# Designing an antibody against the ribonuclease VapC, variant by variant

The target was the ribonuclease VapC from Gammaproteobacteria: MIVLDTNIIAALMLPVPNEKVIEWLDSQQHHHLYLPSIVIAEVRFGLQRMPSGQRQAAFFKQFSSLLQTLFIGRVLGFAQQEAEIYAILRAAREAQGKPMSICDAQIAAIARVHDFALATRNTKDFEGCGIRLINPFERLL

The starting binder was this antibody Fv: VH: QVQLVQSGAEVKKPGSSVKVSCKASGGAFRSYAISWVRQAPGQGLEWMGGIIPLLGKTNYAQKFQGRVTITADESTSTAYMELSSLRSEDTAVYYCARGSSMFDWFFDIWGQGTMVTVSS VL: DIQMTQSPSTLSASVGDRVTITCRASRDIDDFQAWYQQKPGKAPKLLIYLADELYSGVPSRFSGSGSGTEFTLTISSLQPDDFATYYCQQFLWGDPITFGGGTKVEIK

Modelled complex:
């Protein structure tokens, strides 16, 4: 079971996606892939800021298609249990001089509560959180 | 390097059906859109339809709706196009082509083409 | 369906010439447009995607421009390998894909 960070979703939506990320996705069982609601917020915010037009409309439709197919039934929320873990993880990282952004700490807390791996380009931003980390942008071996 | 290899040429009678295969090798299959494009002798390119194997979604050109069926077998990395009720004007080279992603349907990899001749 | 109209249908040119091919969409497709090269007996090859992006391995003498309804393929200095037929394509998401009628570039 793997939680996807925002940068994985962004890579899948590029006109010419990163080949390593696509090959990694192709090797996964799709029902093992989960999306944090925080990532939905970040993606939709980025799309909302685009100029109005056909490009913005296409990206909204593409992301909606991913939610309705690839991630149907596999969106993870941030509720009380995640909030308690968030506080622990973020405080521990701050005490080590490695502060986390609010969004990263929320994503990490979601992954930690479910004992899922996290797929991200920025594995260093999540070190020491007790989470298995996967970087699909690097070679698989 | 990803390659698309199509089944061989076919000669068919009017009213019959043809099923052309397109096997992907050397890379990912199910995460890319696969389209079928035909070209009658001396004519231009005509999109027939496509499939996104990962999503199981198909889309067909209106002209072929009801006569064309596009499927994919992920276990063999093979797409299929079946055209029914063949007529002489269906004589063409049939290409499969891979989209650049599951969403963007400009075609960066093409099969070699399959000649289908419909004659009595 | 979105109609793509190419002009000219045939063009005679010499090696070294600057060649311009145009493509008009029947409605606004933003930059969801591509150009292909095809030689007799061969599959098409992608040249330009998203109206102006040069595909990997395509020589820099090829360029694309335009948005909305008007698109142009330019070959800055025609080479012997460039005598072929060129097709424009639209791929506006949610619409059936359509191609232009083609432009044959012939040696003068």
């Amino acid at each position: 079971m793997i939680v996807l960070d925002t940068n994985i979703i962004a890579a899948l939506m590029l006109p010419v996606p990163n080949e390593k990320v696509i090959e990694w996705l192709d090797s996964q069982q799709h029902h093992h892939l989960y999306l944090p609601s925080i990532v939905i917020a970040e993606v939709r915010f980025g799309l909302q800021r685009m100029p109005s037009g056909q490009r913005q409309a296409a990206f909204f439709k593409q992301f909606s298609s991913l939610l309705q197919t690839l991630f149907i039934g596999r969106v993870l929320g941030f509720a009380q249990q995640e909030a308690e873990i968030y506080a622990i993880l973020r405080a521990a990282r701050e005490a080590q001089g490695k502060p986390m952004s609010i969004c990263d700490a929320q994503i990490a807390a979601i992954a930690r509560v479910h004992d899922f791996a996290l797929a991200t380009r920025n594995t260093k931003d999540f070190e020491g959180c007790g989470i298995r980390l996967i970087n699909p942008f690097e070679r698989l071996l | 390097q990803v390659q698309l290899v199509q089944s061989g040429a076919e000669v068919k009678k009017p009213g019959s059906s043809v099923k052309v295969s397109c096997k992907a090798s050397g890379g990912a299959f199910r995460s890319y859109a696969i389209s079928w494009v035909r070209q009658a002798p001396g004519q231009g390119l005509e999109w027939m339809g496509g499939i996104i194997p990962l999503l199981g979604k198909t889309n067909y050109a209106q002209k072929f709706q009801g006569r064309v069926t596009i499927t994919a077998d992920e276990s063999t990395s093979t797409a299929y196009m079946e055209l029914s009720s063949l007529r002489s004007e269906d004589t063409a080279v049939y290409y499969c082509a891979r989209g650049s992603s599951m969403f963007d349907w400009f075609f960066d990899i093409w099969g070699q083409g399959t000649m289908v001749t419909v004659s009595s | 369906d979105i109609q793509m109209t190419q002009s000219p249908s045939t063009l005679s040119a010499s090696v070294g010439d600057r060649v311009t091919i145009t493509c008009r969409a029947s409605r606004d497709i933003d930059d969801f447009q591509a150009w292909y090269q095809q030689k007799p007996g061969k599959a098409p090859k992608l040249l330009i995607y998203l109206a102006d992006e040069l595909y990997s391995g395509v020589p820099s003498r090829f360029s694309g421009s335009g948005s909305g309804t008007e698109f142009t393929l330019t070959i800055s200095s025609l080479q012997p390998d460039d005598f072929a037929t060129y097709y424009c394509q639209q791929f506006l998401w949610g619409d059936p894909i359509t191609f232009g009628g083609g432009t044959k570039v012939e040696i003068k």

The site on the target included a loop at P15, V16 and P17, a helical stretch around the acidic D26, and a helical surface running from the polar Q54 and R55 to the hydrophobic L66 and L70. The antibody met target D26 with CDR-H1, reached toward target P15 and L66 with CDR-H3, and held target Q54 and R55 with CDR-L1.

All structures and binding effects here were computed, not measured. Residues are numbered sequentially along each chain, and every variant was built on the parent sequence, meaning the best design at that point.

## Heavy-chain A28T/F106Y

With heavy-chain A28T/F106Y installed, the antibody was predicted to be an inferior binder. Heavy-chain A28 had rested against target D26, while heavy-chain F106 grazed target P15 and V16. Both substitutions added a hydroxyl and some bulk, but the variant had no reliable bound structure to show which mattered.

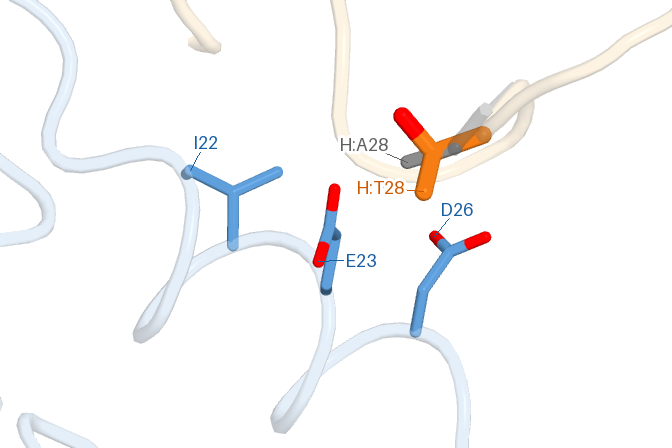
Heavy-chain A28T beside target I22, E23 and D26, with the old side chain gray, the new one orange and target residues blue. In every panel, a dashed line is a polar contact in that particular model; the text counts only contacts that most of the models share.

## Heavy-chain L55F/F103Y and light-chain D30Y

Basically, heavy-chain L55F/F103Y with light-chain D30Y pushed predicted binding downward. Heavy-chain L55 had leaned on target T69, and heavy-chain F103 on target Q62 and L66. Light-chain D30 had hydrogen-bonded to the backbone of target R55. The new contacts were uncertain, though extra bulk or the loss of an acid beside an arginine could have hurt.

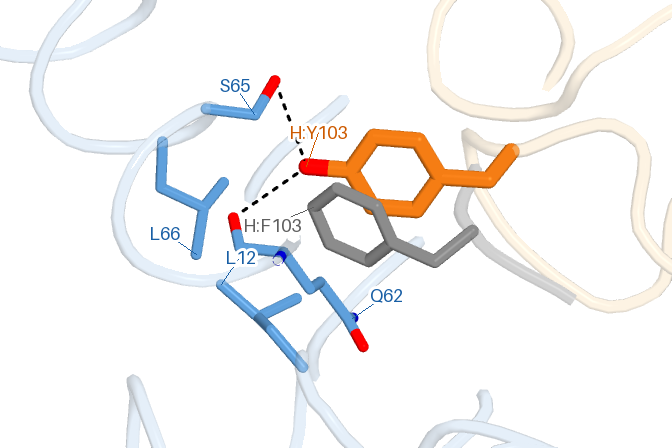
Heavy-chain F103Y with target L12, Q62, S65 and L66.

## Heavy-chain F103N and light-chain L92A

The computed verdict on heavy-chain F103N with light-chain L92A was reduced binding. A small amide replaced the ring against target Q62 and L66, and a methyl group replaced the leucine side chain against target Q54. Lost packing was a plausible cause, although no dependable complex emerged.

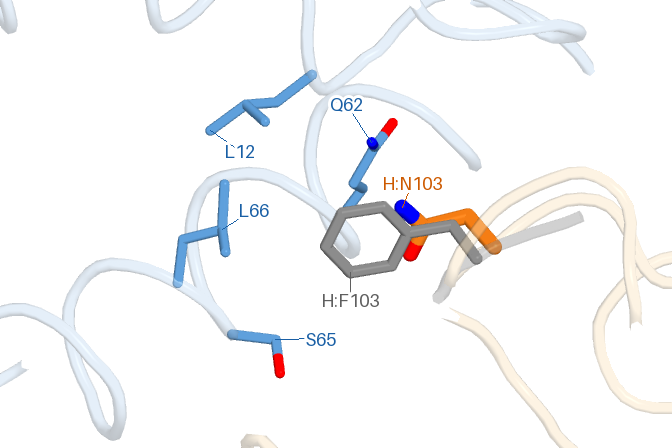
Heavy-chain F103N with target L12, Q62, S65 and L66.

## Heavy-chain F103P and light-chain F32Y

Carrying heavy-chain F103P and light-chain F32Y, the antibody was expected to attach far less firmly. Proline removed the CDR-H3 aromatic ring and constrained the backbone, while tyrosine added a hydroxyl to a ring that had sat against target Q54, R55 and A58. The variant could not be placed reliably, and either substitution might have been responsible.

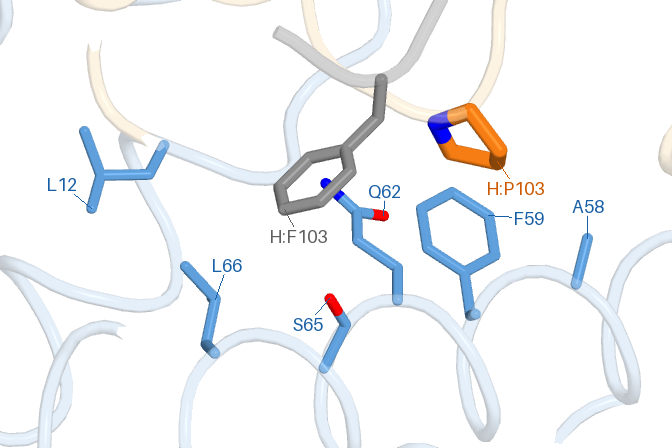
Heavy-chain F103P with target L12, A58, F59, Q62 and L66.

## Heavy-chain F106Y and light-chain W93Y

The modelled effect of heavy-chain F106Y with light-chain W93Y on binding was favorable. Light-chain W93, in CDR-L3, had lain against target A58, K61 and Q62. Tyrosine gave up the alanine contact but added a hydrogen bond to target S65. Elsewhere, light-chain D30 gained a salt bridge to target R55, while hydrogen bonds to target P15 and Q54 were lost.

Heavy-chain Y106 still only grazed the target, making the light-chain substitution the likelier contributor. Both entered the parent sequence.

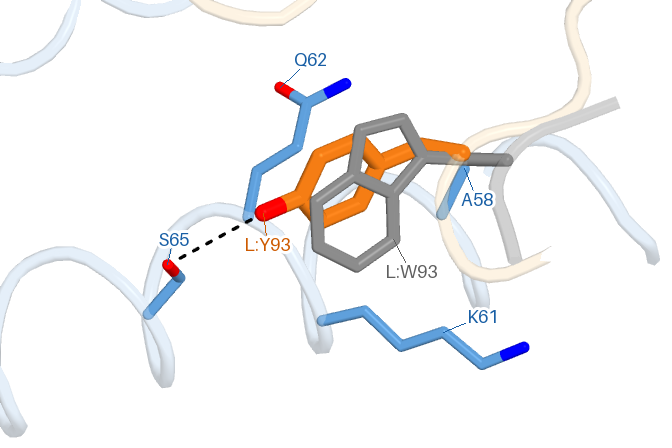
Light-chain W93Y with target A58, K61, Q62 and S65.

## Heavy-chain A28S/R30K

With heavy-chain A28S/R30K installed in CDR-H1, the antibody was predicted to be a superior binder. Serine traded alanine's packing against target D26 for glancing contact with target I22, E23 and D26. Lysine kept arginine's hydrogen bonds to the backbone of target D26 and Q28, but others, including that to target L25, disappeared. Heavy-chain F103 gained contact with target M13. These mixed changes did not clearly explain the gain, and both substitutions were carried forward.

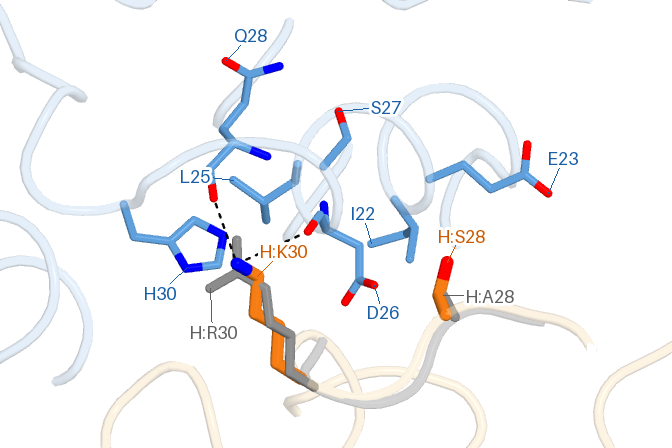
Heavy-chain A28S/R30K with target I22, E23, L25, D26 and Q28.

## Heavy-chain S31A/S101G/Y106F

In essence, heavy-chain S31A/S101G/Y106F moved predicted binding upward. Alanine lost serine's side-chain hydrogen bond to target D26 and its contact with target I22, but kept the backbone bond and nestled against the aspartate. Glycine loosened contact with target P17, and the restored phenylalanine only brushed target P15. Heavy-chain M102 newly packed against target L66, perhaps because CDR-H3 settled differently. This variant became the parent sequence.

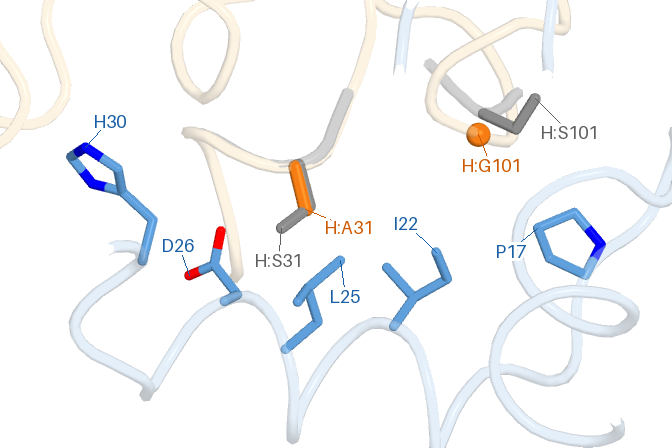
Heavy-chain S31A/S101G with target P17, I22, L25 and D26.

## Heavy-chain A31S/K57I

The predicted verdict on heavy-chain A31S/K57I was sharply reduced binding. One substitution returned a hydroxyl beside target D26. The other put a branched hydrocarbon in CDR-H2, where lysine had skimmed target S65. Without a trustworthy bound structure, the size of the drop went unexplained.

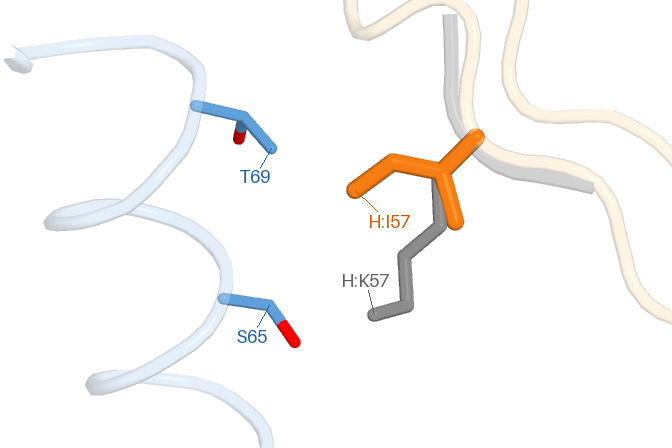
Heavy-chain K57I, laid onto the earlier design's pose, with target S65 and T69.

## Heavy-chain F29Y and light-chain L50Y/Y93S

Carrying heavy-chain F29Y and light-chain L50Y/Y93S, the antibody was expected to hold the target much less firmly. The backbone of heavy-chain F29 had bonded to target D26, and light-chain L50 had covered target P15. Serine at light-chain position 93 removed the ring against target K61 and Q62 and was probably too short to reach target S65. The new arrangement was unresolved, so blame could not be assigned.

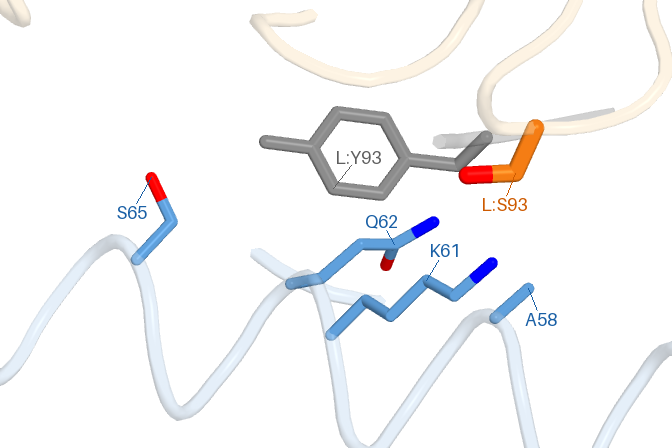
Light-chain Y93S with target A58, K61, Q62 and S65.

## Light-chain Y55E

The computed effect of light-chain Y55E on binding was detrimental. Neither residue at this CDR-L2 position made lasting contact with the target, yet heavy-chain M102 lost its packing against target L66. The tyrosine may have supported the binding loops in a way that a charged glutamate could not.

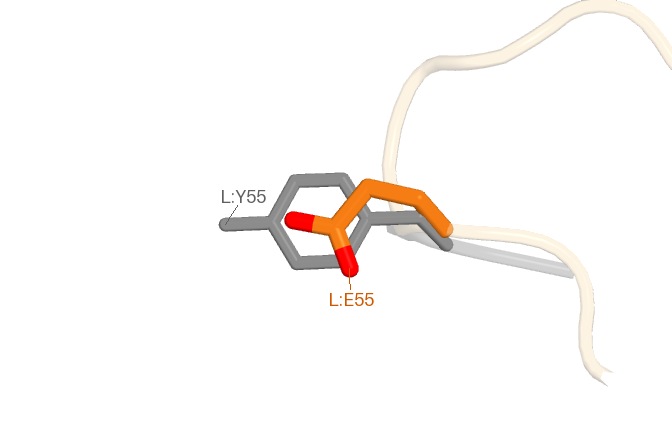
Light-chain Y55E, with no target residue close enough to draw.

## Heavy-chain K57I

With heavy-chain K57I installed alone, the antibody was modelled as an inferior binder. Isoleucine packed against target S65 and T69, where lysine had made only faint contact with the serine. However, heavy-chain M102 again lost target L66, suggesting that the local gain came at a greater cost elsewhere.

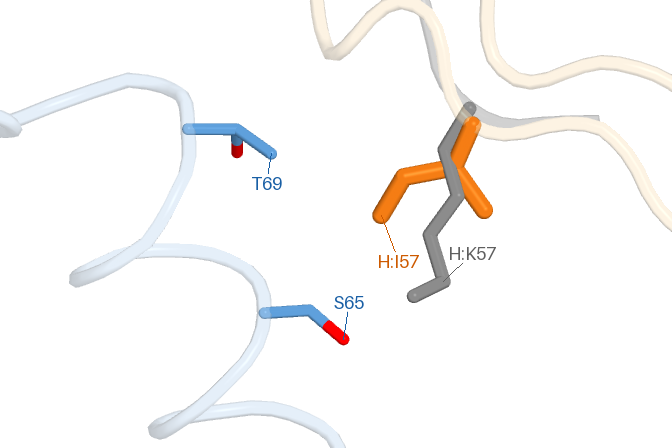
Heavy-chain K57I with target S65 and T69.

## Heavy-chain G101F/F106L and light-chain Y93F

Put simply, heavy-chain G101F/F106L with light-chain Y93F drove predicted binding steeply downward. A large ring replaced glycine near target P17, leucine replaced a ring near target P15, and light-chain Y93 lost the hydroxyl that bonded to target S65. Crowding and the missing bond were both plausible causes, but no convincing complex was available to check.

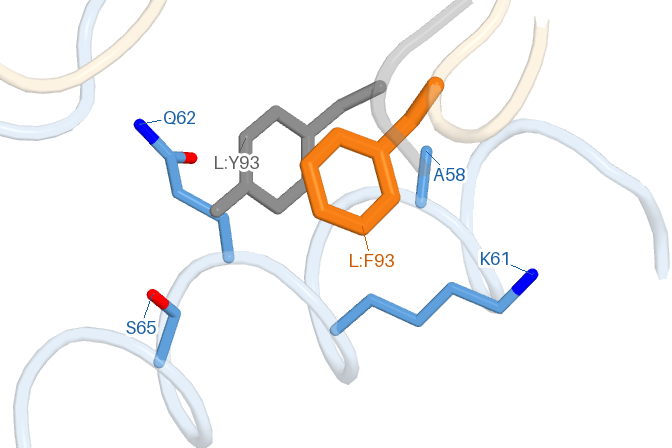
Light-chain Y93F with target A58, K61, Q62 and S65.

## Heavy-chain W105S

The computed verdict on heavy-chain W105S was improved binding. Neither tryptophan nor serine at this CDR-H3 position consistently touched the target, so the benefit was presumably indirect. Heavy-chain Y32 gained packing and a hydrogen bond with target E23, and heavy-chain A31 reached target L25, while heavy-chain L54 lost target L70 and light-chain F32 lost target A58. Removing the bulky ring may have let CDR-H1 sit closer. The substitution joined the parent sequence.

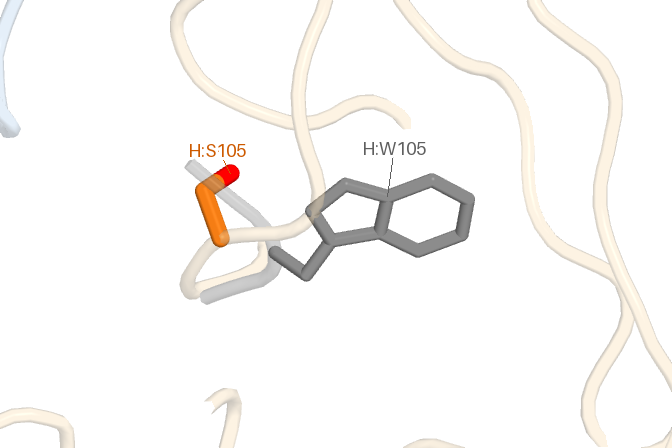
Heavy-chain W105S, with no target residue close enough to draw.

## Heavy-chain S100I and light-chain L92T

Carrying heavy-chain S100I and light-chain L92T, the antibody was predicted to attach less firmly. Isoleucine exchanged serine's hydrogen bond to the backbone of target P15 for packing against target V16 and P17. The shorter threonine hardly reached target Q54, which leucine had pressed against. The new hydrophobic contacts apparently did not repay those losses.

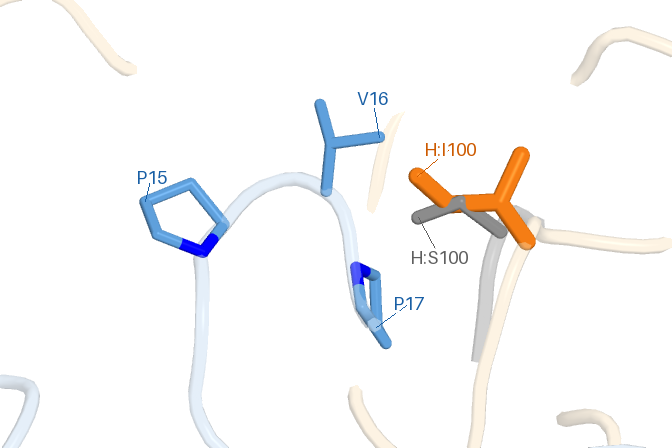
Heavy-chain S100I with target P15, V16 and P17.

## Heavy-chain K57T and light-chain L92R/G94E

The modelled effect of heavy-chain K57T with light-chain L92R/G94E on binding was strongly detrimental. Arginine kept leucine's contact with target Q54 and added a hydrogen bond, and glutamate formed a salt bridge with target K61, which glycine had only grazed. Threonine, however, lost the hydrogen bond that heavy-chain K57 by then made to target S65, and heavy-chain A31 and L54 lost target L25 and H30, respectively. The contacts did not fully account for so large a decline.

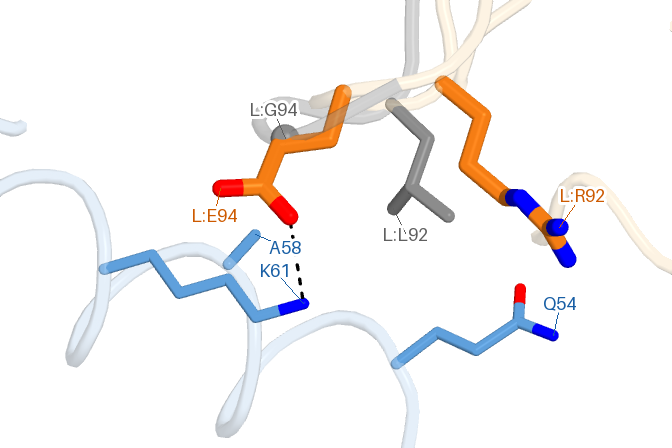
Light-chain L92R/G94E with target Q54, A58 and K61.

## Heavy-chain K30P

With heavy-chain K30P installed, the antibody was predicted to be a far inferior binder. Proline still rested on target D26 but lost the hydrogen bonds to target D26 and Q28, and neighboring CDR-H1 contacts with target E23 and L25 fell away too. Proline has neither a backbone NH nor a side-chain donor, which probably explains its poor fit against this acceptor-rich surface.

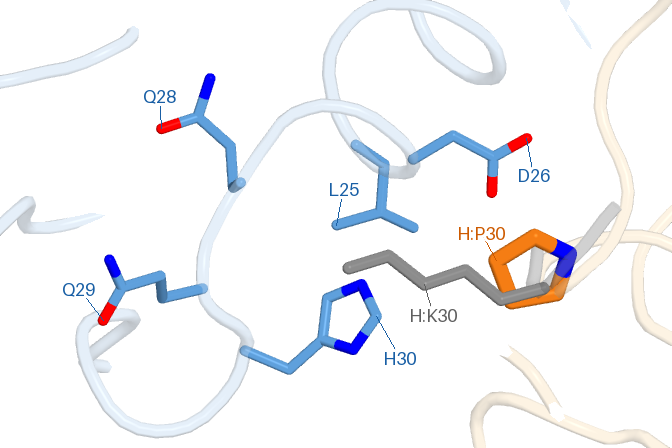
Heavy-chain K30P with target L25, D26, Q28, Q29 and H30.

## The final design

The best design was the variant that introduced heavy-chain W105S: VH: QVQLVQSGAEVKKPGSSVKVSCKASGGSFKAYAISWVRQAPGQGLEWMGGIIPLLGKTNYAQKFQGRVTITADESTSTAYMELSSLRSEDTAVYYCARGSGMFDSFFDIWGQGTMVTVSS VL: DIQMTQSPSTLSASVGDRVTITCRASRDIDDFQAWYQQKPGKAPKLLIYLADELYSGVPSRFSGSGSGTEFTLTISSLQPDDFATYYCQQFLYGDPITFGGGTKVEIK

It carried heavy-chain A28S/R30K/S31A/S101G/W105S and light-chain W93Y. Its interface was modelled with confidence, and its predicted binding was far better than that of the starting antibody.

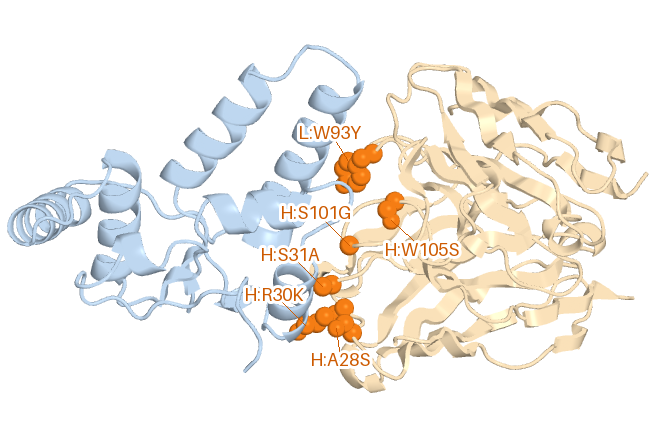
The final complex, with the target pale blue, the binder pale orange and side chains that differ from the start as orange spheres.

## What this target wants from a binder

The predictions favored a CDR-H1 that surrounded target D26 with hydrogen bonds, many from the backbone. That meant small residues at heavy-chain positions 28 and 31, lysine at 30, and tyrosine at 32 to reach target E23. In CDR-H3 they favored hydrophobic heavy-chain M102 and F103 against target L66, serine at heavy-chain 100 for the backbone of target P15, and small residues at heavy-chain 101 and 105.

The preferred light-chain residues were the acidic D30 and D31 facing target R55, L92 against target Q54, and Y93, which offered a ring to target K61 and Q62 and a hydroxyl to target S65.

Single substitutions argued against proline at heavy-chain 30, isoleucine at heavy-chain 57 and glutamate at light-chain 55. Every variant that replaced heavy-chain F103, light-chain L92 or light-chain Y93 also had weaker predicted binding, though always alongside other substitutions. Overall, the predictions favored preserving the contacts around target D26 and L66 over adding bulk or charge elsewhere.